Engineer: The target is an EF-Tu/IF-2/RF-3 family GTPase from Pseudoalteromonas.

Target sequence: KVWEDKIVELAEALDSYIPEPERDIDKPFIMPIEDVFSIQGRGTVVTGRVEAGIINVNDEVEIVGIKETTKTTCTGVEMFRKLLDEGRAGENIGALLRGTKRDEVERGQVLAAPGTITPHTKFEAE

Starting nanobody, numbered sequentially: DVQLQESGGGLVQAGGSLRLSCAASGSIDRFYILGWWRQAPGKEREFVARISLFDTIELADSVKGRFTISIDSAENTLALQMNRLKPEDTAVYYCFARNGGEYWGQGTQVTVSS

Folding the sequences together gives this model.
């Protein structure tokens, strides 16, 4: 009967997670990836609308979803062709990623602050 | 809606110059790839030049040193300065923009006579 207890635990976690509305910018960084392209001599760029939080140049971020989670570093942010030090919730940006090859990331994945989106961990029977 | 309109094409003698412009509806700065492709009669459309994010410009080997691509934010246009033109540059030149989707202009004819 562990299944029903786990449902209750999930419901309680969801309540504690969202007891009151948070502003999107105060949440951990999350940006769904809408497009991916490479720039010769610079690396791979991912684009999207920042859903939550802030990404800063030199932040470590994770690429999550579809494939095994990988880590990379954001080395540049641009919006409307202007170089920025950061990208904030609500903005459409391009983020330059260090050491990530074009074929290692795809549309539909999410760029996120480390630990923000965790792969499902099995509930272990005790 | 994205609309792209090229201008500046025409007939020019070999060794001459032309400047192509591409006007965009809305702010041209919203695109993270802007560029030029061309298509000669009987050939496939080929890459000429592009500006990507992070101040990155790429040119096809066949035009390096002769063509310059730039954005004029004040005029809201993408430009292609073409110098030392050769008959081999004869083609229809298309403006290209990418931001989520890909958008093309209708093309402008460049004819280089020998």
């Amino acid at each position: 009967k562990v299944w029903e207890d786990k449902i209750v635990e999930l419901a309680e976690a969801l309540d504690s997670y969202i007891p009151e509305p948070e502003r999107d910018i105060d949440k951990p960084f999350i940006m769904p990836i809408e497009d991916v392209f490479s720039i010769q001599g610079r690396g791979t760029v991912v684009t999207g609308r920042v859903e939550a939080g802030i990404i800063n140049v030199n932040d470590e971020v994770e690429i999550v979803g579809i494939k095994e989670t990988t880590k990379t570093t954001c080395t540049g942010v641009e919006m409307f062709r202007k170089l920025l030090d950061e990208g904030r919730a609500g903005e459409n940006i391009g983020a330059l990623l260090r050491g990530t090859k074009r074929d290692e990331v795809e549309r539909g994945q999410v760029l996120a602050a480390p630990g923000t989106i965790t792969p499902h961990t099995k509930f272990e029977a005790e | 809606d994205v609309q792209l309109q090229e201008s500046g094409g025409g007939l020019v003698q070999a060794g001459g110059s032309l400047r192509l412009s591409c006007a965009a509806s809305g702010s041209i700065d919203r695109f993270y790839i802007l560029g030029w492709w061309r298509q000669a009669p009987g050939k496939e459309r080929e890459f000429v030049a592009r500006i990507s994010l992070f101040d990155t410009i790429e040119l096809a080997d066949s035009v390096k040193g002769r063509f310059t691509i730039s954005i004029d934010s004040a005029e809201n246009t993408l430009a292609l300065q073409m110098n030392r033109l050769k008959p081999e540059d004869t083609a229809v030149y298309y403006c290209f923009a990418r931001n989520g989707g890909e958008y093309w202009g209708q093309g402008t004819q460049v004819t280089v006579s020998s």

Analyst: All structures and binding outcomes here are computed, not measured.

Engineer: In the binder, CDR1's Arg30 rests on target Phe80, and CDR2's Leu53 on target Phe37 and Glu78. Does Arg30Trp/Leu53Pro sacrifice binding strength?

Analyst: No, predicted strength improves. Trp30 keeps the Phe80 contact, Pro53 meets target Ile39 and Val45, and binder Asp55 no longer sits close to the like-charged Glu78. Better nonpolar packing or less repulsion could explain it. This becomes the template, the best design so far, on which changes are made.

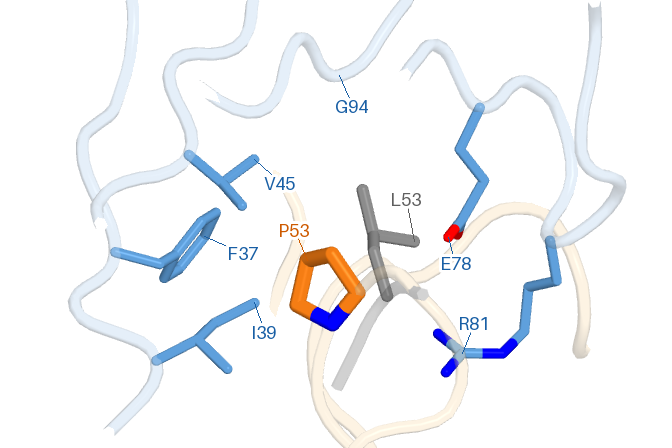
Leu53Pro near target Phe37, Ile39, Val45 and Glu78, with the old side chain gray, the new one orange and target residues blue. These views use one predicted model apiece and draw its polar contacts as dashes; only those that persist from model to model count as bonds in the text.

Engineer: Binder Leu34 grazes target Arg81, while Arg98 in CDR3 forms a salt bridge with target Asp35 and touches Phe37. What does Leu34Ile/Arg98Gly do to affinity?

Analyst: It lowers predicted affinity sharply. Ile34 leans on Arg81, but Gly98 makes no lasting contact. Losing the charge pair is the likeliest cause.

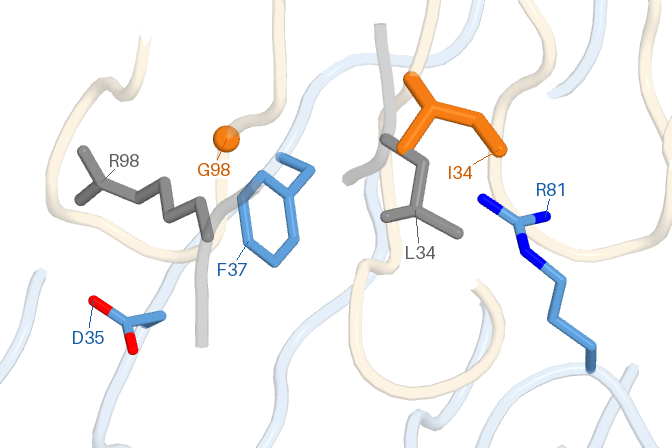
Leu34Ile/Arg98Gly with target Asp35, Phe37 and Arg81.

Engineer: In CDR2, Phe54 nestles among target Val45, Val77, Leu83, Leu96 and their neighbors, its backbone hydrogen-bonded to Arg42 and Glu78. Binder Thr56 touches target Ile39 and Arg42. Would Phe54Tyr/Thr56Val/Arg98Asn bind less well than the template?

Analyst: Yes, far less well in the prediction, with no reliable placement on the target. It adds a hydroxyl at a greasy pocket and removes both Thr56's hydrogen-bonding group and Arg98's charge. Any of these could matter.

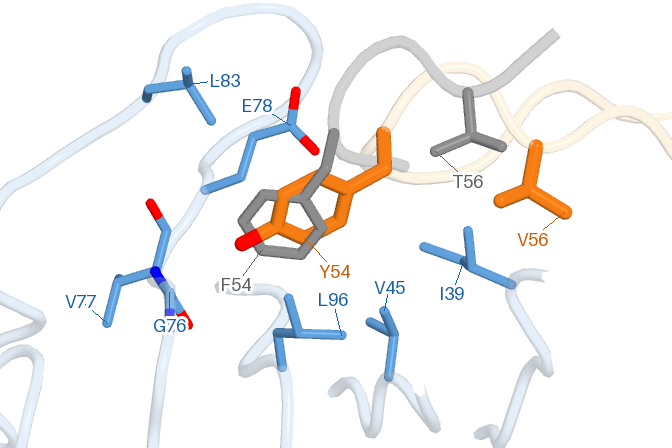
Phe54Tyr/Thr56Val with target Ile39, Val45, Leu83 and Leu96.

Engineer: Beside Phe54, Pro53 contacts target Ile39 and Val45, and Asp55 only brushes Glu78 and Arg81. Does Pro53Lys/Phe54Glu/Asp55Leu cost binding strength?

Analyst: Yes, predicted strength falls steeply, and no dependable complex emerges. Two charged side chains replace residues facing nonpolar surface, where shedding their water is probably costly.

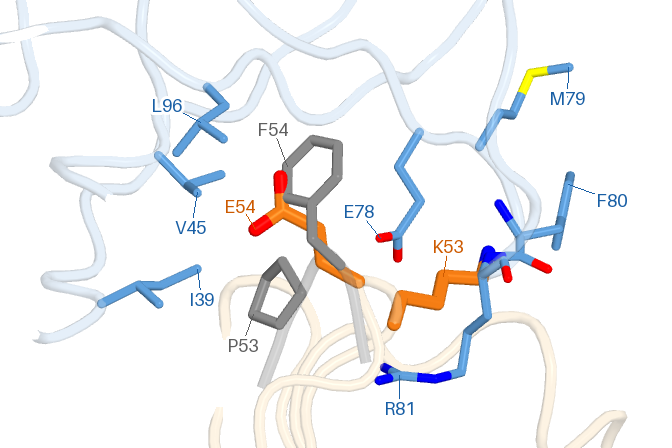
Pro53Lys/Phe54Glu laid onto the template's pose, near target Ile39, Val45 and Glu78.

Engineer: Phe31 in CDR1 hydrogen-bonds to target Arg81 through the backbone. How does Phe31Leu/Phe54Tyr affect affinity?

Analyst: Predicted affinity drops greatly, and the docking is uncertain. Leucine could in principle keep a backbone bond, so suspicion falls on tyrosine's hydroxyl, though Phe31 may also support its loop.

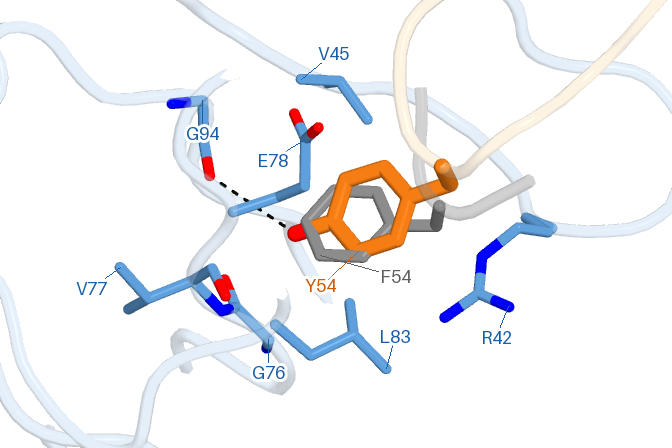
Phe54Tyr with target Arg42, Val45, Val77 and Leu83.

Engineer: Would Phe54Thr/Asp55Asn, changing the pocket residue and its lightly engaged neighbor, bind less well?

Analyst: Yes, it is predicted to bind much less well, with no trustworthy pose. Threonine is probably too short and polar to replace the ring.

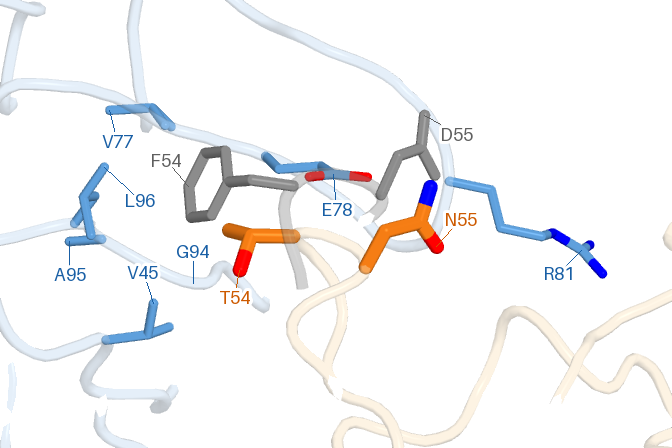
Phe54Thr/Asp55Asn with target Val45, Glu78, Arg81 and Leu96.

Engineer: Does Leu34Met/Phe54Gly, at the edge of target Arg81 and in the pocket, sacrifice strength?

Analyst: Yes, the predicted loss is large, and the binder finds no convincing position. Methionine is a mild substitution, whereas glycine would leave the pocket empty and loosen the loop.

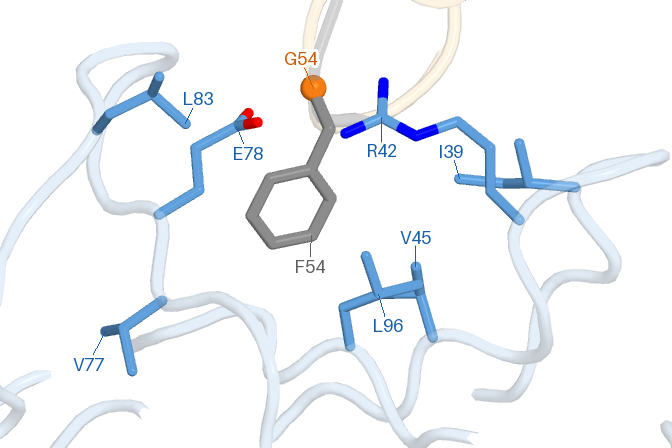
Phe54Gly laid onto the template's pose, near target Val45, Val77, Leu83 and Leu96.

Engineer: Asp29 in CDR1 lies against target Phe80 and Arg81. What does Asp29Ser/Phe54Asn do to affinity?

Analyst: It cuts predicted affinity severely, leaving the binding geometry unresolved. Asparagine's amide seems a poor match for the pocket's valines and leucines, though Ser29 may contribute.

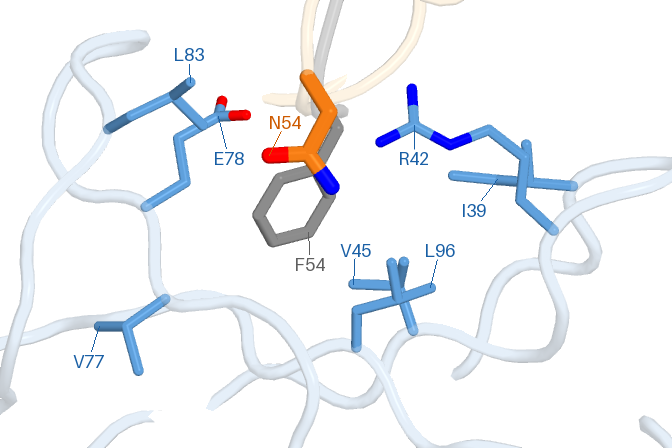
Phe54Asn laid onto the template's pose, near target Val45, Val77, Leu83 and Leu96.

Engineer: Tyr32, also in CDR1, touches target Phe37 and Thr47 and has a backbone bond to Arg81. Would Asp29Leu/Tyr32Trp bind less well than the template?

Analyst: No, it is predicted to bind better, and becomes the template. Leu29 retains Phe80 and Arg81, while Trp32 keeps tyrosine's contacts and reaches target Glu78, Ile93 and Gly94. Binder Ile51 gains a backbone bond to Arg81. More buried nonpolar surface plausibly outweighs Asp55 nearing Glu78 again.

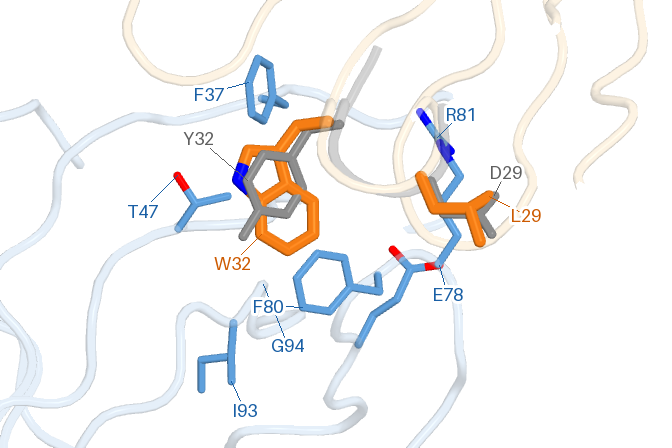
Asp29Leu/Tyr32Trp with target Phe37, Thr47, Phe80, Arg81 and Ile93.

Engineer: Leu29, Pro53 and Phe54 cover target Phe80, Ile39 and the pocket, respectively. Does Leu29Glu/Pro53Lys/Phe54Lys give up strength?

Analyst: Yes, a great deal by prediction, and no credible arrangement appears. Each change puts a charge against largely hydrophobic surface, which likely disfavors burial.

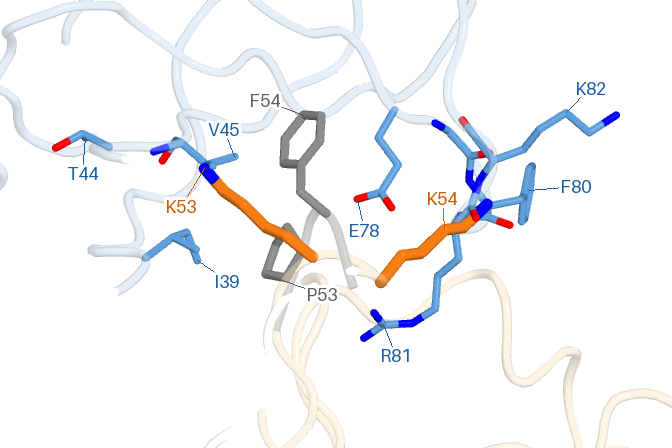
Pro53Lys/Phe54Lys laid onto the template's pose, near target Ile39, Val45 and Glu78.

Engineer: CDR2's Ser52 makes a backbone bond to target Arg81, next to Pro53 on Ile39 and Val45. What does Ser52Asn/Pro53Ala do to affinity?

Analyst: It lowers predicted affinity markedly. The binder shifts, Asn52 meets target Phe37, and Ala53 only skims Glu78 and Arg81. Binder residues 31, 32, 51 and 52 lose their backbone bonds to Arg81. Proline's rigidity may have helped align them.

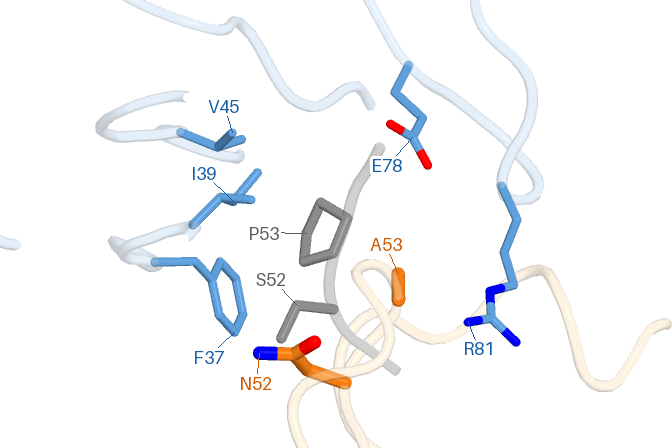
Ser52Asn/Pro53Ala with target Phe37, Ile39, Val45 and Arg81.

Engineer: Binder Ile33 touches target Phe37, Ser52 bonds to Arg81, and Thr56 touches Ile39. Would Ile33Val/Ser52Leu/Thr56Ala bind less well?

Analyst: No, predicted binding is better, making this the template. All three positions keep their partners, Pro53 trades Ile39 for Phe37, and Phe54 picks up Ile39. Subtle repacking may help, but the contacts don't clearly explain the gain.

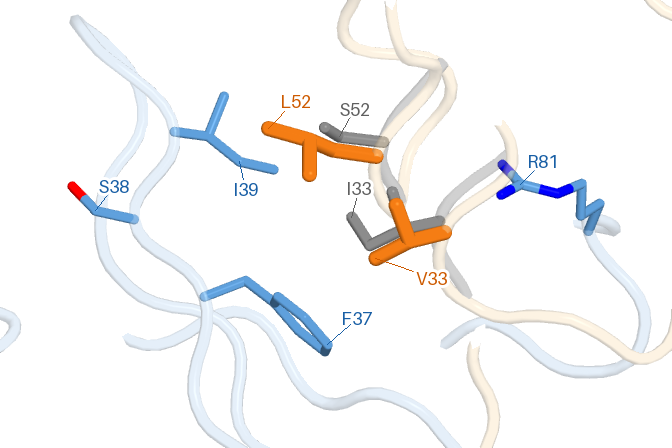
Ile33Val/Ser52Leu with target Phe37, Ser38, Ile39 and Arg81.

Engineer: Ile51 and Leu52 make backbone bonds to target Arg81, and Pro53 sits on Phe37 and Val45. Does Ile51Gln/Leu52Thr/Pro53Gln sacrifice strength?

Analyst: Yes, predicted strength collapses, and the pose cannot be trusted. Making this whole stretch polar may undo both its shape and its packing.

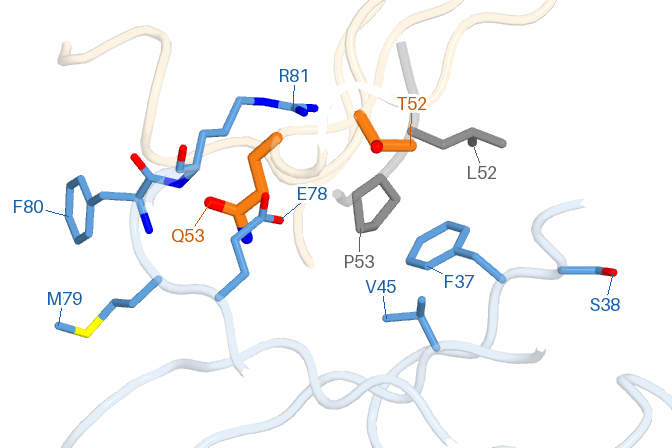
Leu52Thr/Pro53Gln laid onto the template's pose, near target Phe37, Val45 and Arg81.

Engineer: Leu29 lies on target Phe80 and Arg81, Leu34 grazes Arg81, and Pro53 covers Phe37 and Val45. What does Leu29Trp/Leu34Asp/Pro53Lys do to affinity?

Analyst: Predicted affinity falls a long way, although Lys53 forms a salt bridge with target Glu78. In a shifted pose, Lys53 takes up Thr47, Ile93 and Gly94, while Trp32 loses Phe37 and Thr47. Trp29 makes no stable contact, Trp30 leaves Phe80, and Asp34 remains peripheral. The charge pair apparently cannot repay the lost aromatic packing.

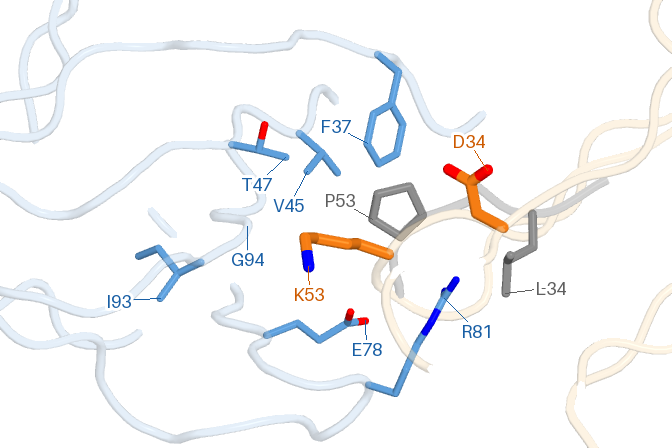
Leu34Asp/Pro53Lys with target Phe37, Thr47, Glu78 and Arg81.

Engineer: Phe31 bonds to target Arg81, and Leu34 lies near it. Would Phe31Asp/Leu34Asp bind less well?

Analyst: Yes, far less well, as modelled. Neither aspartate engages the arginine, Leu29 and Trp32 lose their hold on it, and Val33 leaves target Phe37. The original hydrophobic side chains may support CDR1's shape.

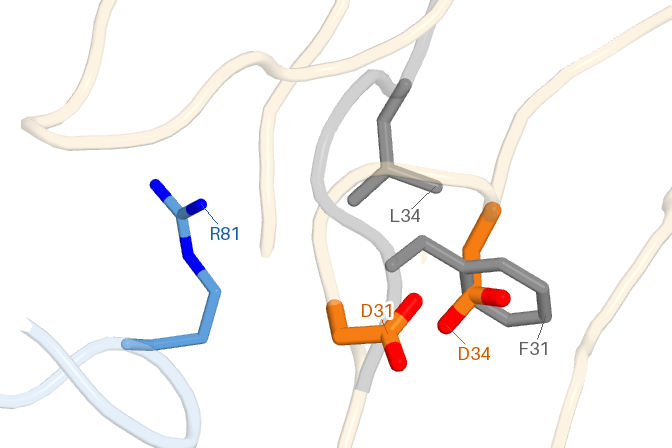
Phe31Asp/Leu34Asp with target Arg81.

Engineer: Gly100 in CDR3 just reaches target Asp35. Does Phe31Arg/Phe54Tyr/Gly100Val, which also alters the Arg81 contact and the pocket residue, cost strength?

Analyst: Yes, the predicted cost is heavy. Arg31 keeps the backbone bond, and Val100 brushes target Glu34 and Arg107. Tyr54 hydrogen-bonds to the backbone of target Gly76 and Val77 but loses Gly94, Ala95 and Leu96. The binder shifts, and Leu29 leaves Phe80 and Arg81. Accommodating the hydroxyl may displace the ring.

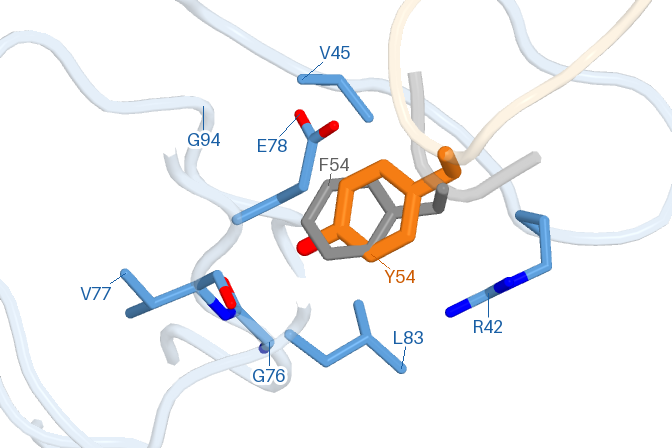
Phe54Tyr with target Val45, Gly76, Val77 and Gly94.

Engineer: Trp32 spans target Phe37, Thr47, Ile93 and Gly94, and Pro53 touches Phe37 and Val45. What does Trp32Tyr/Pro53Leu, restoring two starting residues, do to affinity?

Analyst: It lowers predicted affinity, though not drastically. Tyr32 hydrogen-bonds to target Asp35 but loses Ile93 and Gly94, while Leu53 trades Val45 for Arg81. Tryptophan's reach and proline's fit seem worth more together than that hydrogen bond.

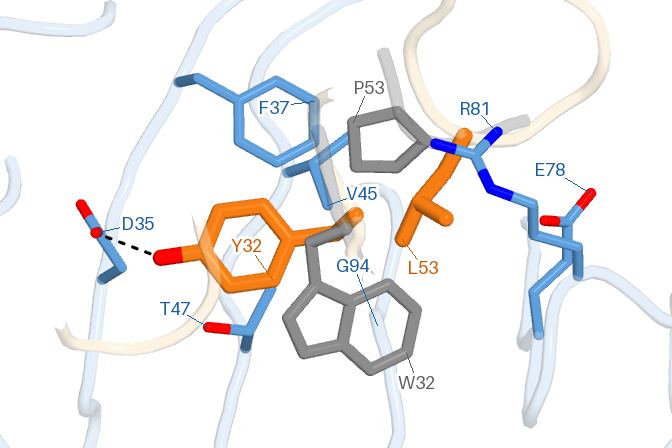
Trp32Tyr/Pro53Leu with target Asp35, Phe37, Val45, Thr47 and Gly94.

Engineer: Which design is best overall?

Analyst: The template carrying Asp29Leu/Arg30Trp/Tyr32Trp/Ile33Val/Ser52Leu/Leu53Pro/Thr56Ala. It is predicted to bind far better than the starting nanobody, with a confidently modelled interface.

Final sequence: DVQLQESGGGLVQAGGSLRLSCAASGSILWFWVLGWWRQAPGKEREFVARILPFDAIELADSVKGRFTISIDSAENTLALQMNRLKPEDTAVYYCFARNGGEYWGQGTQVTVSS

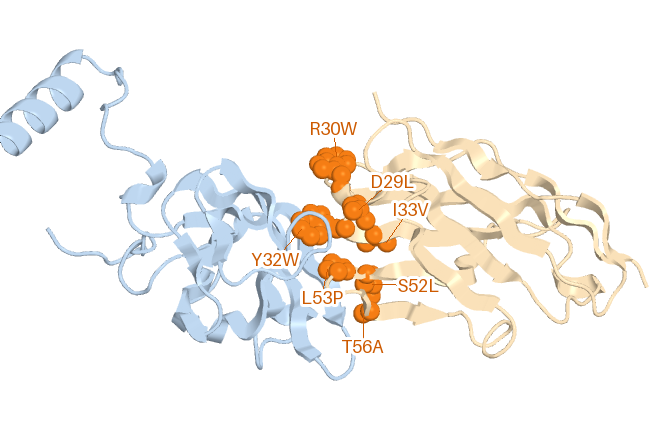
The final complex, with the target pale blue, the binder pale orange and side chains that differ from the start as orange spheres.

Engineer: What does this target want from a binder?

Analyst: The predictions favor phenylalanine at binder position 54, in the hydrophobic pocket around target Val45, Val77, Leu83 and Leu96. They also favor compact, rigid Pro53 against Phe37 and Val45, broad Trp32 reaching Ile93, and nonpolar Leu29 and Trp30 on Phe80. Backbone bonds from binder residues 31, 32, 51 and 52 hold target Arg81, and Arg98 supplies a positive charge for Asp35.

They disfavor replacing Phe54, even with tyrosine, putting charged or polar residues at 53, adding aspartates at 31 and 34, and removing Arg98. New polar bonds do not appear to compensate for lost packing. Every variant combines changes, so these preferences for individual positions remain inferences.